Designing a minibinder against a Flavobacteriales GAF domain-containing protein

A lone arginine stands out among the lysines and glutamates of the target site, a largely helical surface where charged side chains surround a few hydrophobic ones. The target is a GAF domain-containing protein from Flavobacteriales, and the binder is a helical protein of 70 residues.

Target sequence: MLQEAKHQEIQLKAIQIIDKNLSMREKQKAICTLLRSEIRHYDWVGFYMKDAEKDELVLGQFEGEPTGHKRIPFGKGICGEGAIQKRTINVSDVSAVDNYIACSIETKSELVVPIMDGDRFIGQIDVDSHTPSAFNIRDERLLEAICKRLAEYY

Starting binder: NLTRTLEELEELLRLAEESESPEDKYIYSVVFLVAAEEGRGNEDYLKISEKFKELYEKAAEEYEKAKAEQ

Here is the predicted structure of the unmutated complex.
Amino acid sequence: MLQEAKHQEIQLKAIQIIDKNLSMREKQKAICTLLRSEIRHYDWVGFYMKDAEKDELVLGQFEGEPTGHKRIPFGKGICGEGAIQKRTINVSDVSAVDNYIACSIETKSELVVPIMDGDRFIGQIDVDSHTPSAFNIRDERLLEAICKRLAEYY
Amino acid sequence: NLTRTLEELEELLRLAEESESPEDKYIYSVVFLVAAEEGRGNEDYLKISEKFKELYEKAAEEYEKAKAEQ
Repeated sequence: MLQEAKHQEIQLKAIQIIDKNLSMREKQKAICTLLRSEIRHYDWVGFYMKDAEKDELVLGQFEGEPTGHKRIPFGKGICGEGAIQKRTINVSDVSAVDNYIACSIETKSELVVPIMDGDRFIGQIDVDSHTPSAFNIRDERLLEAICKRLAEYY
Repeated sequence: NLTRTLEELEELLRLAEESESPEDKYIYSVVFLVAAEEGRGNEDYLKISEKFKELYEKAAEEYEKAKAEQ
């Protein structure tokens, strides 16, 4: 109950940010900052956007430890699989996934949510946690609402 | 590529400093954080980024305080 109300409050703040007269880069950064400040087990939050020409994801704005994975081919890792499936992927245990690309040895679970304009894949938000099984349906709904609203500005 | 010119950043800094809304001040400070990343190595951007860093740190504290009161 309290956690659900907290996620709904975060969603409202995120929508307010998205609706401001900010650049897309600024919106992404503000969303990453908000999510990490509000949810302690969101240890890394970032956006990966579809390259204009290639079937690759390109790292956008993020908060957390820097990553070496600035470009991720479609189909590679949880993020690359998200770009293929074009739906929310919630991984409770990254060590159990054959197609995992380790951004950090401390990452235990990962949630990836696509930004979709109809059937067109624009990009995705990627959230890593050092806590196993960190993400439930409330996290999925929060990120899906954020991505749905962001899509309207693309 | 720069999201905002130095002149635009100076105006936004003024508006952020004058804002009475902790939430808005915090959000404008994030704009400055992006600008600091884009302007790395530019002396004028370095000067303004130091002011942004101070504002960002203060705004983040005020934002957390306002969040806790909801």

Every structure and outcome described here is computed, and none is measured. Each variant is made from and compared with the parent, the best design up to that point. Edits always refer to the binder.

1. E37V replaces a glutamate in the binder's second helix that only grazes target Gln61. Predicted affinity is lower, and the parent stays. The variant cannot be placed reliably on the target, and so faint an original contact does little to explain why.

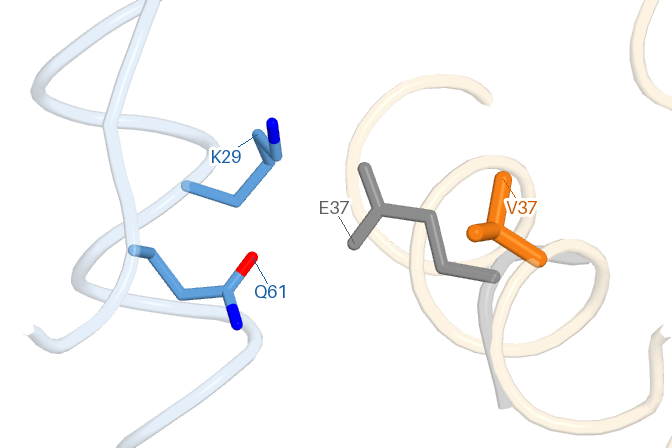
E37V laid onto the parent's pose near target Lys29 and Gln61, with the old side chain gray, the new one orange and target residues blue. The close-ups each come from a single predicted structure, whose polar contacts are dashed; the text counts only contacts that most of the models share.

2. K67R alters a third-helix lysine that hydrogen-bonds to the backbone of target Ser37 and forms a salt bridge with target Glu38. Predicted affinity is essentially unchanged, so lysine is retained. The arginine pairs with target Glu9 and Glu38, but gives up the backbone bond and approaches the like-charged target Lys13; these effects may cancel.

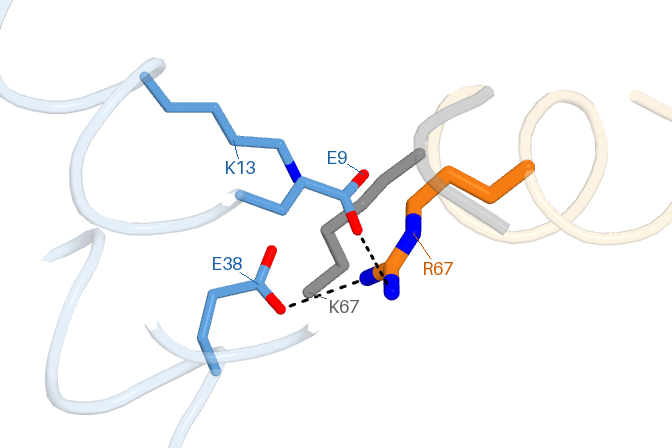
K67R with target Glu9, Lys13 and Glu38, the old binder laid onto the new pose.

3. E64L changes a third-helix glutamate that brushes target Ser37. The modelled interface improves, and this variant becomes the parent. Leucine only skims target Ser37 and Glu38, while binder Thr3 gains packing against target Glu26. Removing a negative charge near target Glu38 may be what helps.

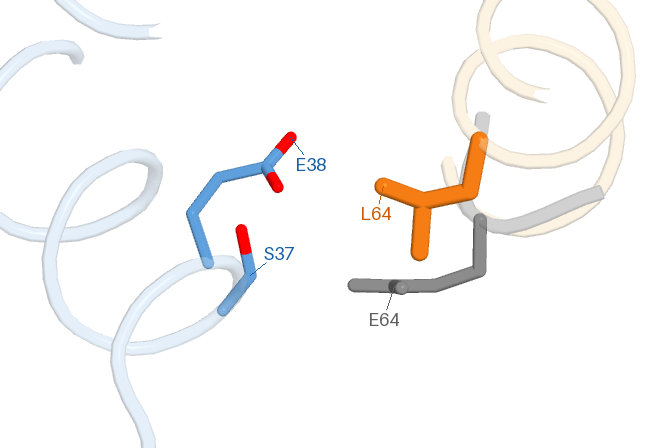
E64L beside target Ser37 and Glu38.

4. R4P removes a loop arginine that lies against target Glu26 and forms a salt bridge with it. The variant is predicted to bind far worse and is set aside. No dependable pose emerges, plausibly because proline offers neither the charge nor the reach of arginine.

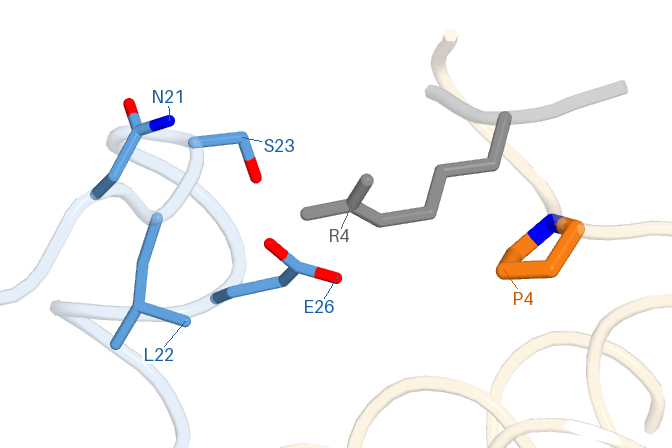
R4P near target Asn21, Leu22, Ser23 and Glu26.

5. E38W puts tryptophan in place of the second-helix glutamate that pairs with target Arg25. Predicted affinity decreases sharply. The binder's position becomes uncertain, suggesting that an aromatic ring is a poor substitute for the arginine's counter-charge.

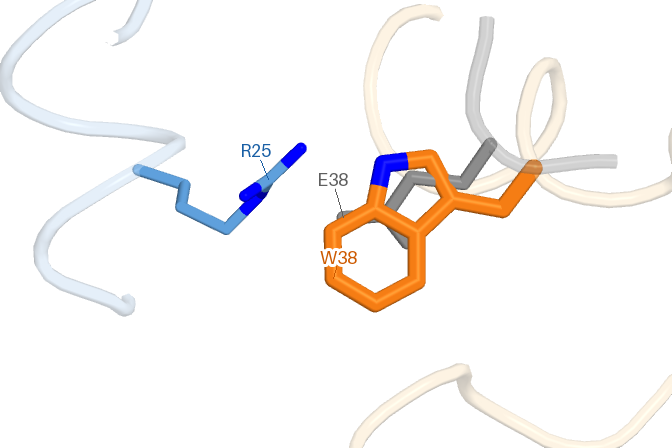
E38W laid onto the parent's pose beside target Arg25.

6. V31L enlarges a second-helix valine that rests on target Glu26. Although the change is conservative, predicted affinity is much lower. The complex has no reliable arrangement; the space between the helices may be too tight for leucine.

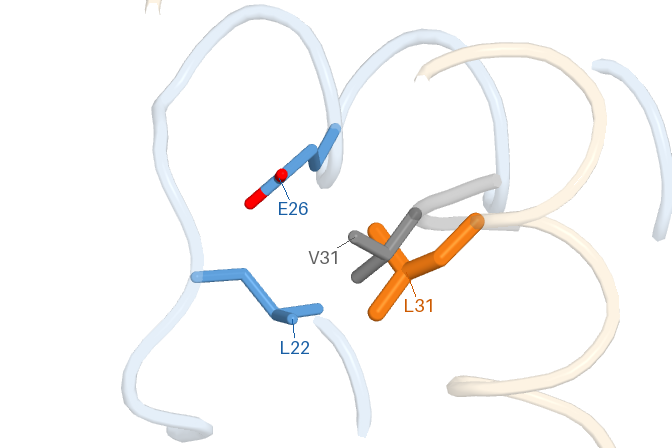
V31L near target Leu22 and Glu26.

7. L33P substitutes proline for a second-helix leucine lying against target Lys29. The modelled interface deteriorates severely, leaving no trustworthy pose. Proline lacks the backbone hydrogen that a helix needs, so it probably distorts the main binding helix as well as removing the leucine's contact.

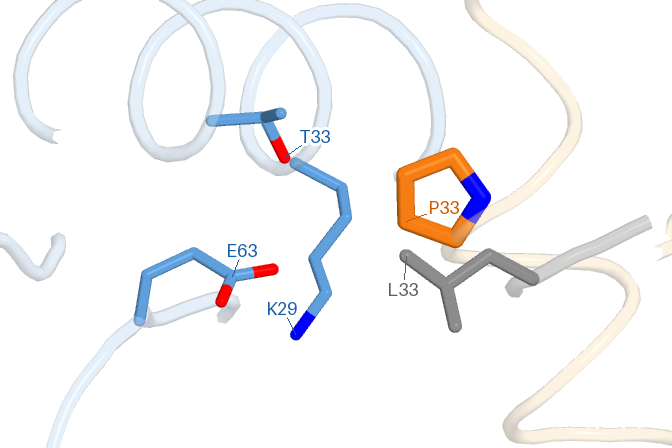
L33P near target Lys29, Thr33 and Glu63.

8. E37V returns in the parent carrying Leu64, where binder Glu37 forms a salt bridge with target Lys29 and sits near the like-charged target Glu63. This time predicted affinity is far lower. Again the pose is unresolved. Losing the salt bridge apparently outweighs any relief from repulsion.

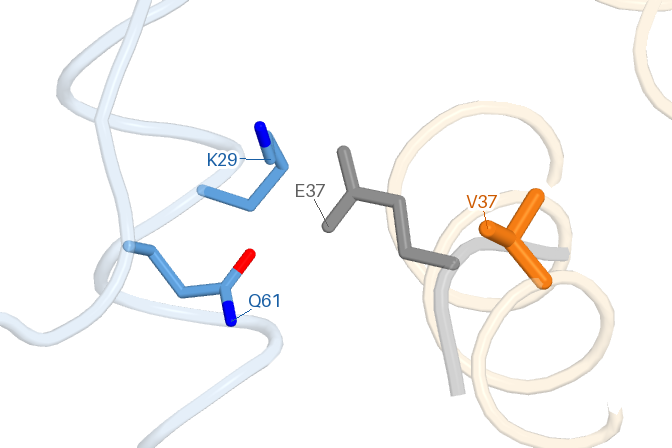
E37V laid onto the parent's pose near target Lys29 and Gln61.

9. E37D shortens the same partner of target Lys29 while preserving its charge. The variant is predicted to bind worse, and glutamate stays. Aspartate merely grazes target Gln61 and makes no salt bridge, which suggests that this position needs length as well as charge.

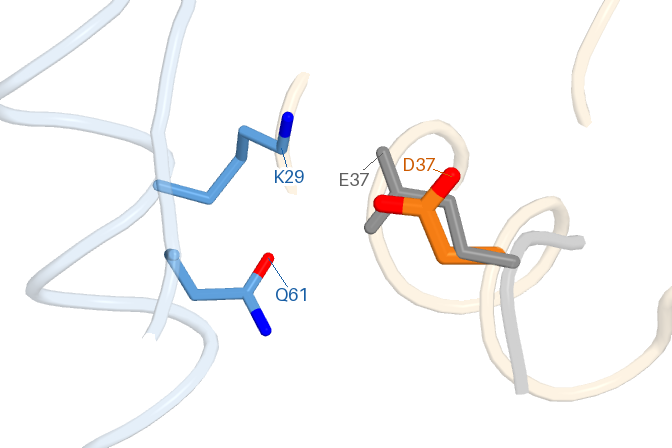
E37D near target Lys29 and Gln61.

10. E38L exchanges the binder's partner for target Arg25 for an aliphatic side chain. Predicted affinity decreases steeply, and no convincing pose remains. With leucine and tryptophan faring alike, the missing carboxylate is a likelier cause than bulk alone.

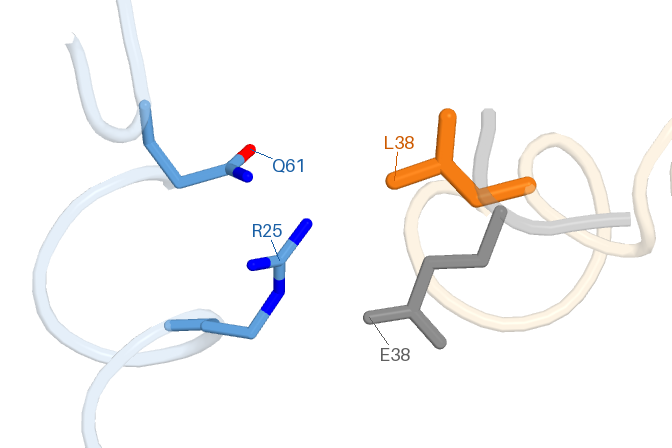
E38L laid onto the parent's pose near target Arg25 and Gln61.

11. Y26M and E37D together alter a second-helix tyrosine resting on target Thr33 and the glutamate paired with target Lys29. The modelled interface deteriorates. Neither new residue keeps a stable target contact, and binder Val30 loses its packing on target Lys29. Since E37D alone is already unfavorable, the methionine's share is unclear.

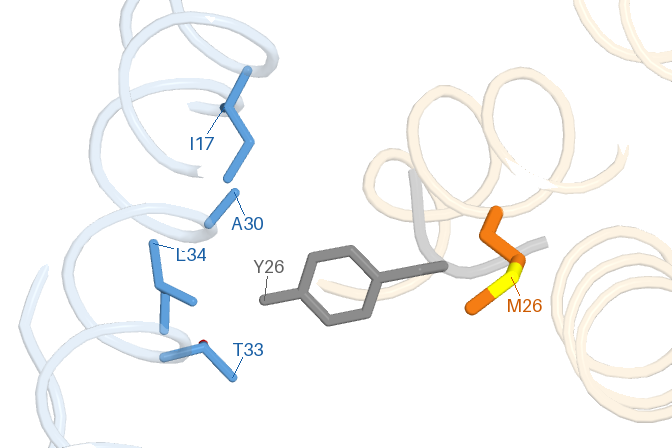
Y26M near target Ile17, Ala30, Thr33 and Leu34.

12. D44E lengthens a third-helix aspartate that has no consistent contact with the target. Predicted affinity is lower, so the parent stands. The glutamate makes no stable contact either, and although binder Glu38 gains packing against target Arg25, the contacts do not account for the result.

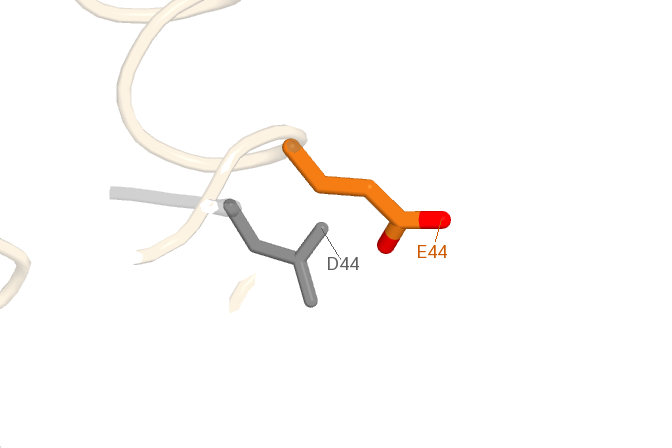
D44E, with no target residue close enough to be drawn.

13. E23L and Y28W change the second helix, where Glu23 lightly touches target Gln16 and Lys20, and Tyr28 makes no lasting target contact. This variant is predicted to bind far better, and both edits are carried forward. Trp28 lies against target Ile17, Lys20, Leu22 and Ala30, while Leu23 skims target Leu34, Ser37 and Glu38, a change of neighbors that suggests the helix has shifted. The broad indole ring plausibly buries the hydrophobic patch, but neither edit is tested alone.

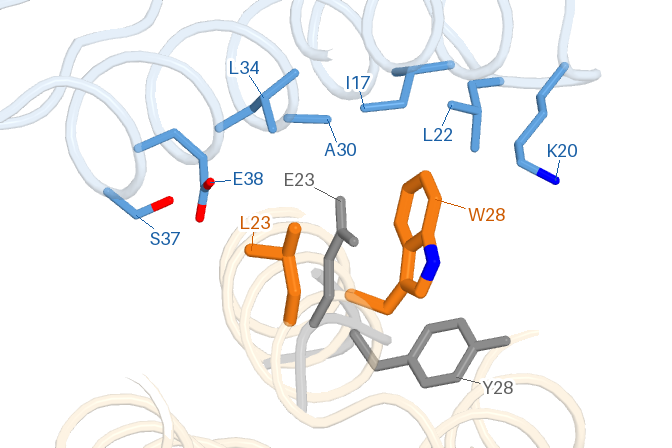
E23L and Y28W with target Ile17, Lys20, Leu22, Ala30, Leu34, Ser37 and Glu38, the old binder laid onto the new pose.

14. R4F places an aromatic ring where the binder's loop arginine pairs with target Glu26. Predicted affinity is much lower, and the docking becomes unreliable. Phenylalanine lacks proline's backbone constraints, so the loss of positive charge is the simplest explanation for both results.

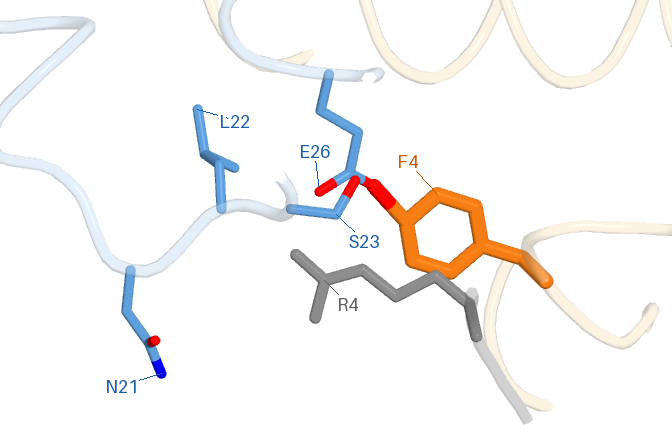
R4F near target Asn21, Leu22, Ser23 and Glu26.

15. Y56R replaces a third-helix tyrosine that has no persistent target contact. Predicted affinity increases greatly, making this variant the parent. Arg56 has no stable target partner either, but binder Leu23 now packs against target Lys13. The effect is presumably indirect, perhaps through how the binder's helices settle, and the contacts leave its size unexplained.

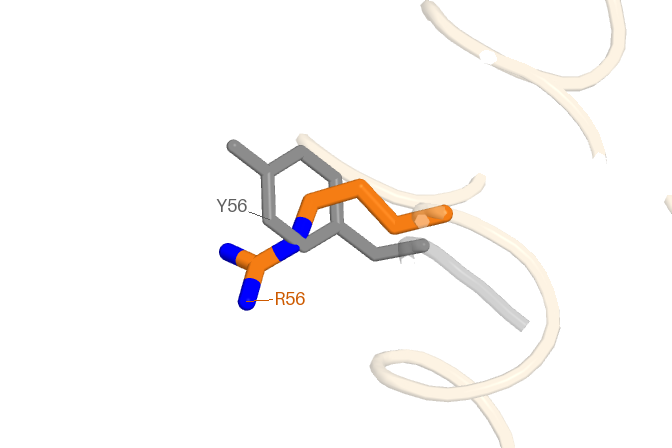
Y56R, with no target residue near enough to be shown.

16. F32S shrinks a second-helix phenylalanine that covers target Leu22 and Glu26. The variant is predicted to bind worse and is dropped. Serine keeps no stable hold on the target, and binder Trp28 loses contact with target Ile17. The phenylalanine therefore seems both to bury surface and to help seat the nearby tryptophan.

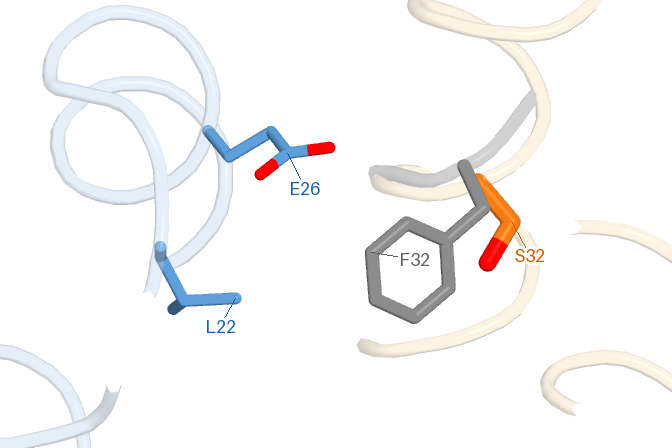
F32S beside target Leu22 and Glu26.

17. R4Y and I27G remove the arginine paired with target Glu26 and a second-helix isoleucine seated on target Ala30 and Leu34. The modelled interface deteriorates drastically, with no credible pose. Glycine could leave a cavity and loosen the helix, but the earlier edits at position 4 suggest that losing the arginine might suffice.

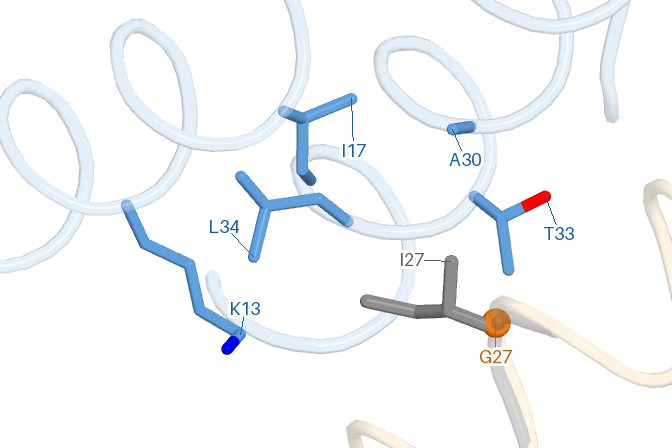
I27G laid onto the parent's pose near target Lys13, Ile17, Ala30, Thr33 and Leu34.

18. L23M and I27K replace the leucine lying against target Lys13 and Glu38 and the isoleucine on target Ala30 and Leu34. Predicted affinity is far lower, and the parent is kept. The binder again cannot be placed reliably. Burying a lysine against nonpolar residues is the likelier cost, though the two edits cannot be separated.

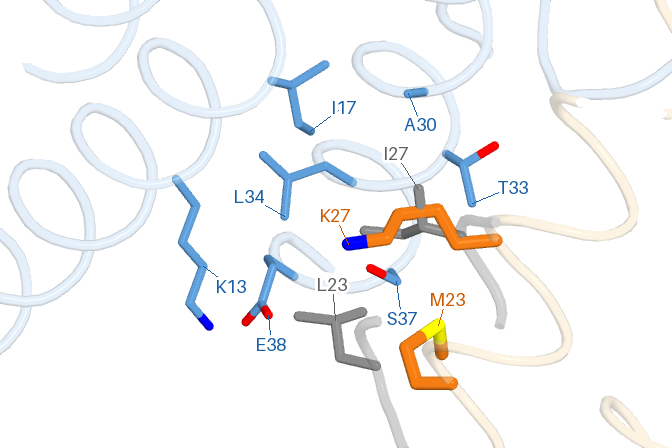
L23M and I27K near target Lys13, Ile17, Ala30, Thr33, Leu34, Ser37 and Glu38.

The best design is variant 15, which carries E23L, Y28W, Y56R and E64L. It has a confidently modelled interface and is predicted to bind far better than the starting binder.

Final binder: NLTRTLEELEELLRLAEESESPLDKYIWSVVFLVAAEEGRGNEDYLKISEKFKELREKAAEEYLKAKAEQ

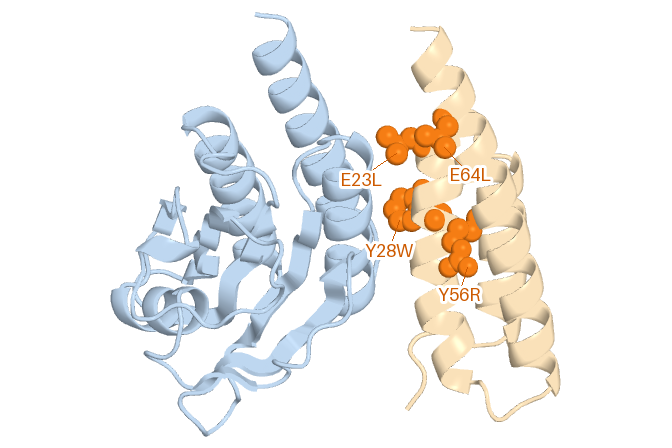
The final complex, with the target pale blue, the binder pale orange and the side chains that differ from the start as orange spheres.

For this target, the predictions favor a hydrophobic helical face bordered by long, complementary charges. At the center, binder Trp28 and Phe32 cover the region around target Leu22, Ile27 meets target Ala30 and Leu34, and a compact Val31 fits against target Glu26, Lys29 and Ala30. Binder Leu23, Tyr26, Val30 and Val34 extend this packing. At the edges, the predictions favor binder Arg4 opposite target Glu26 and binder Glu38 opposite target Arg25, with glutamate also preferred at position 37, although its bridge to target Lys29 is absent from the final model. In the third helix, binder Tyr63 and Lys67 hydrogen-bond to the backbone of target Ser37, and Leu64 and Arg56 are favored despite little or no direct contact.

The models argue against neutral replacements for binder Arg4, Glu37 or Glu38, a shorter acid at 37, a larger residue at 31, a small polar one at 32, and proline within the binding helix. Glycine or lysine at 27 also looks unfavorable, though each appears only alongside another edit.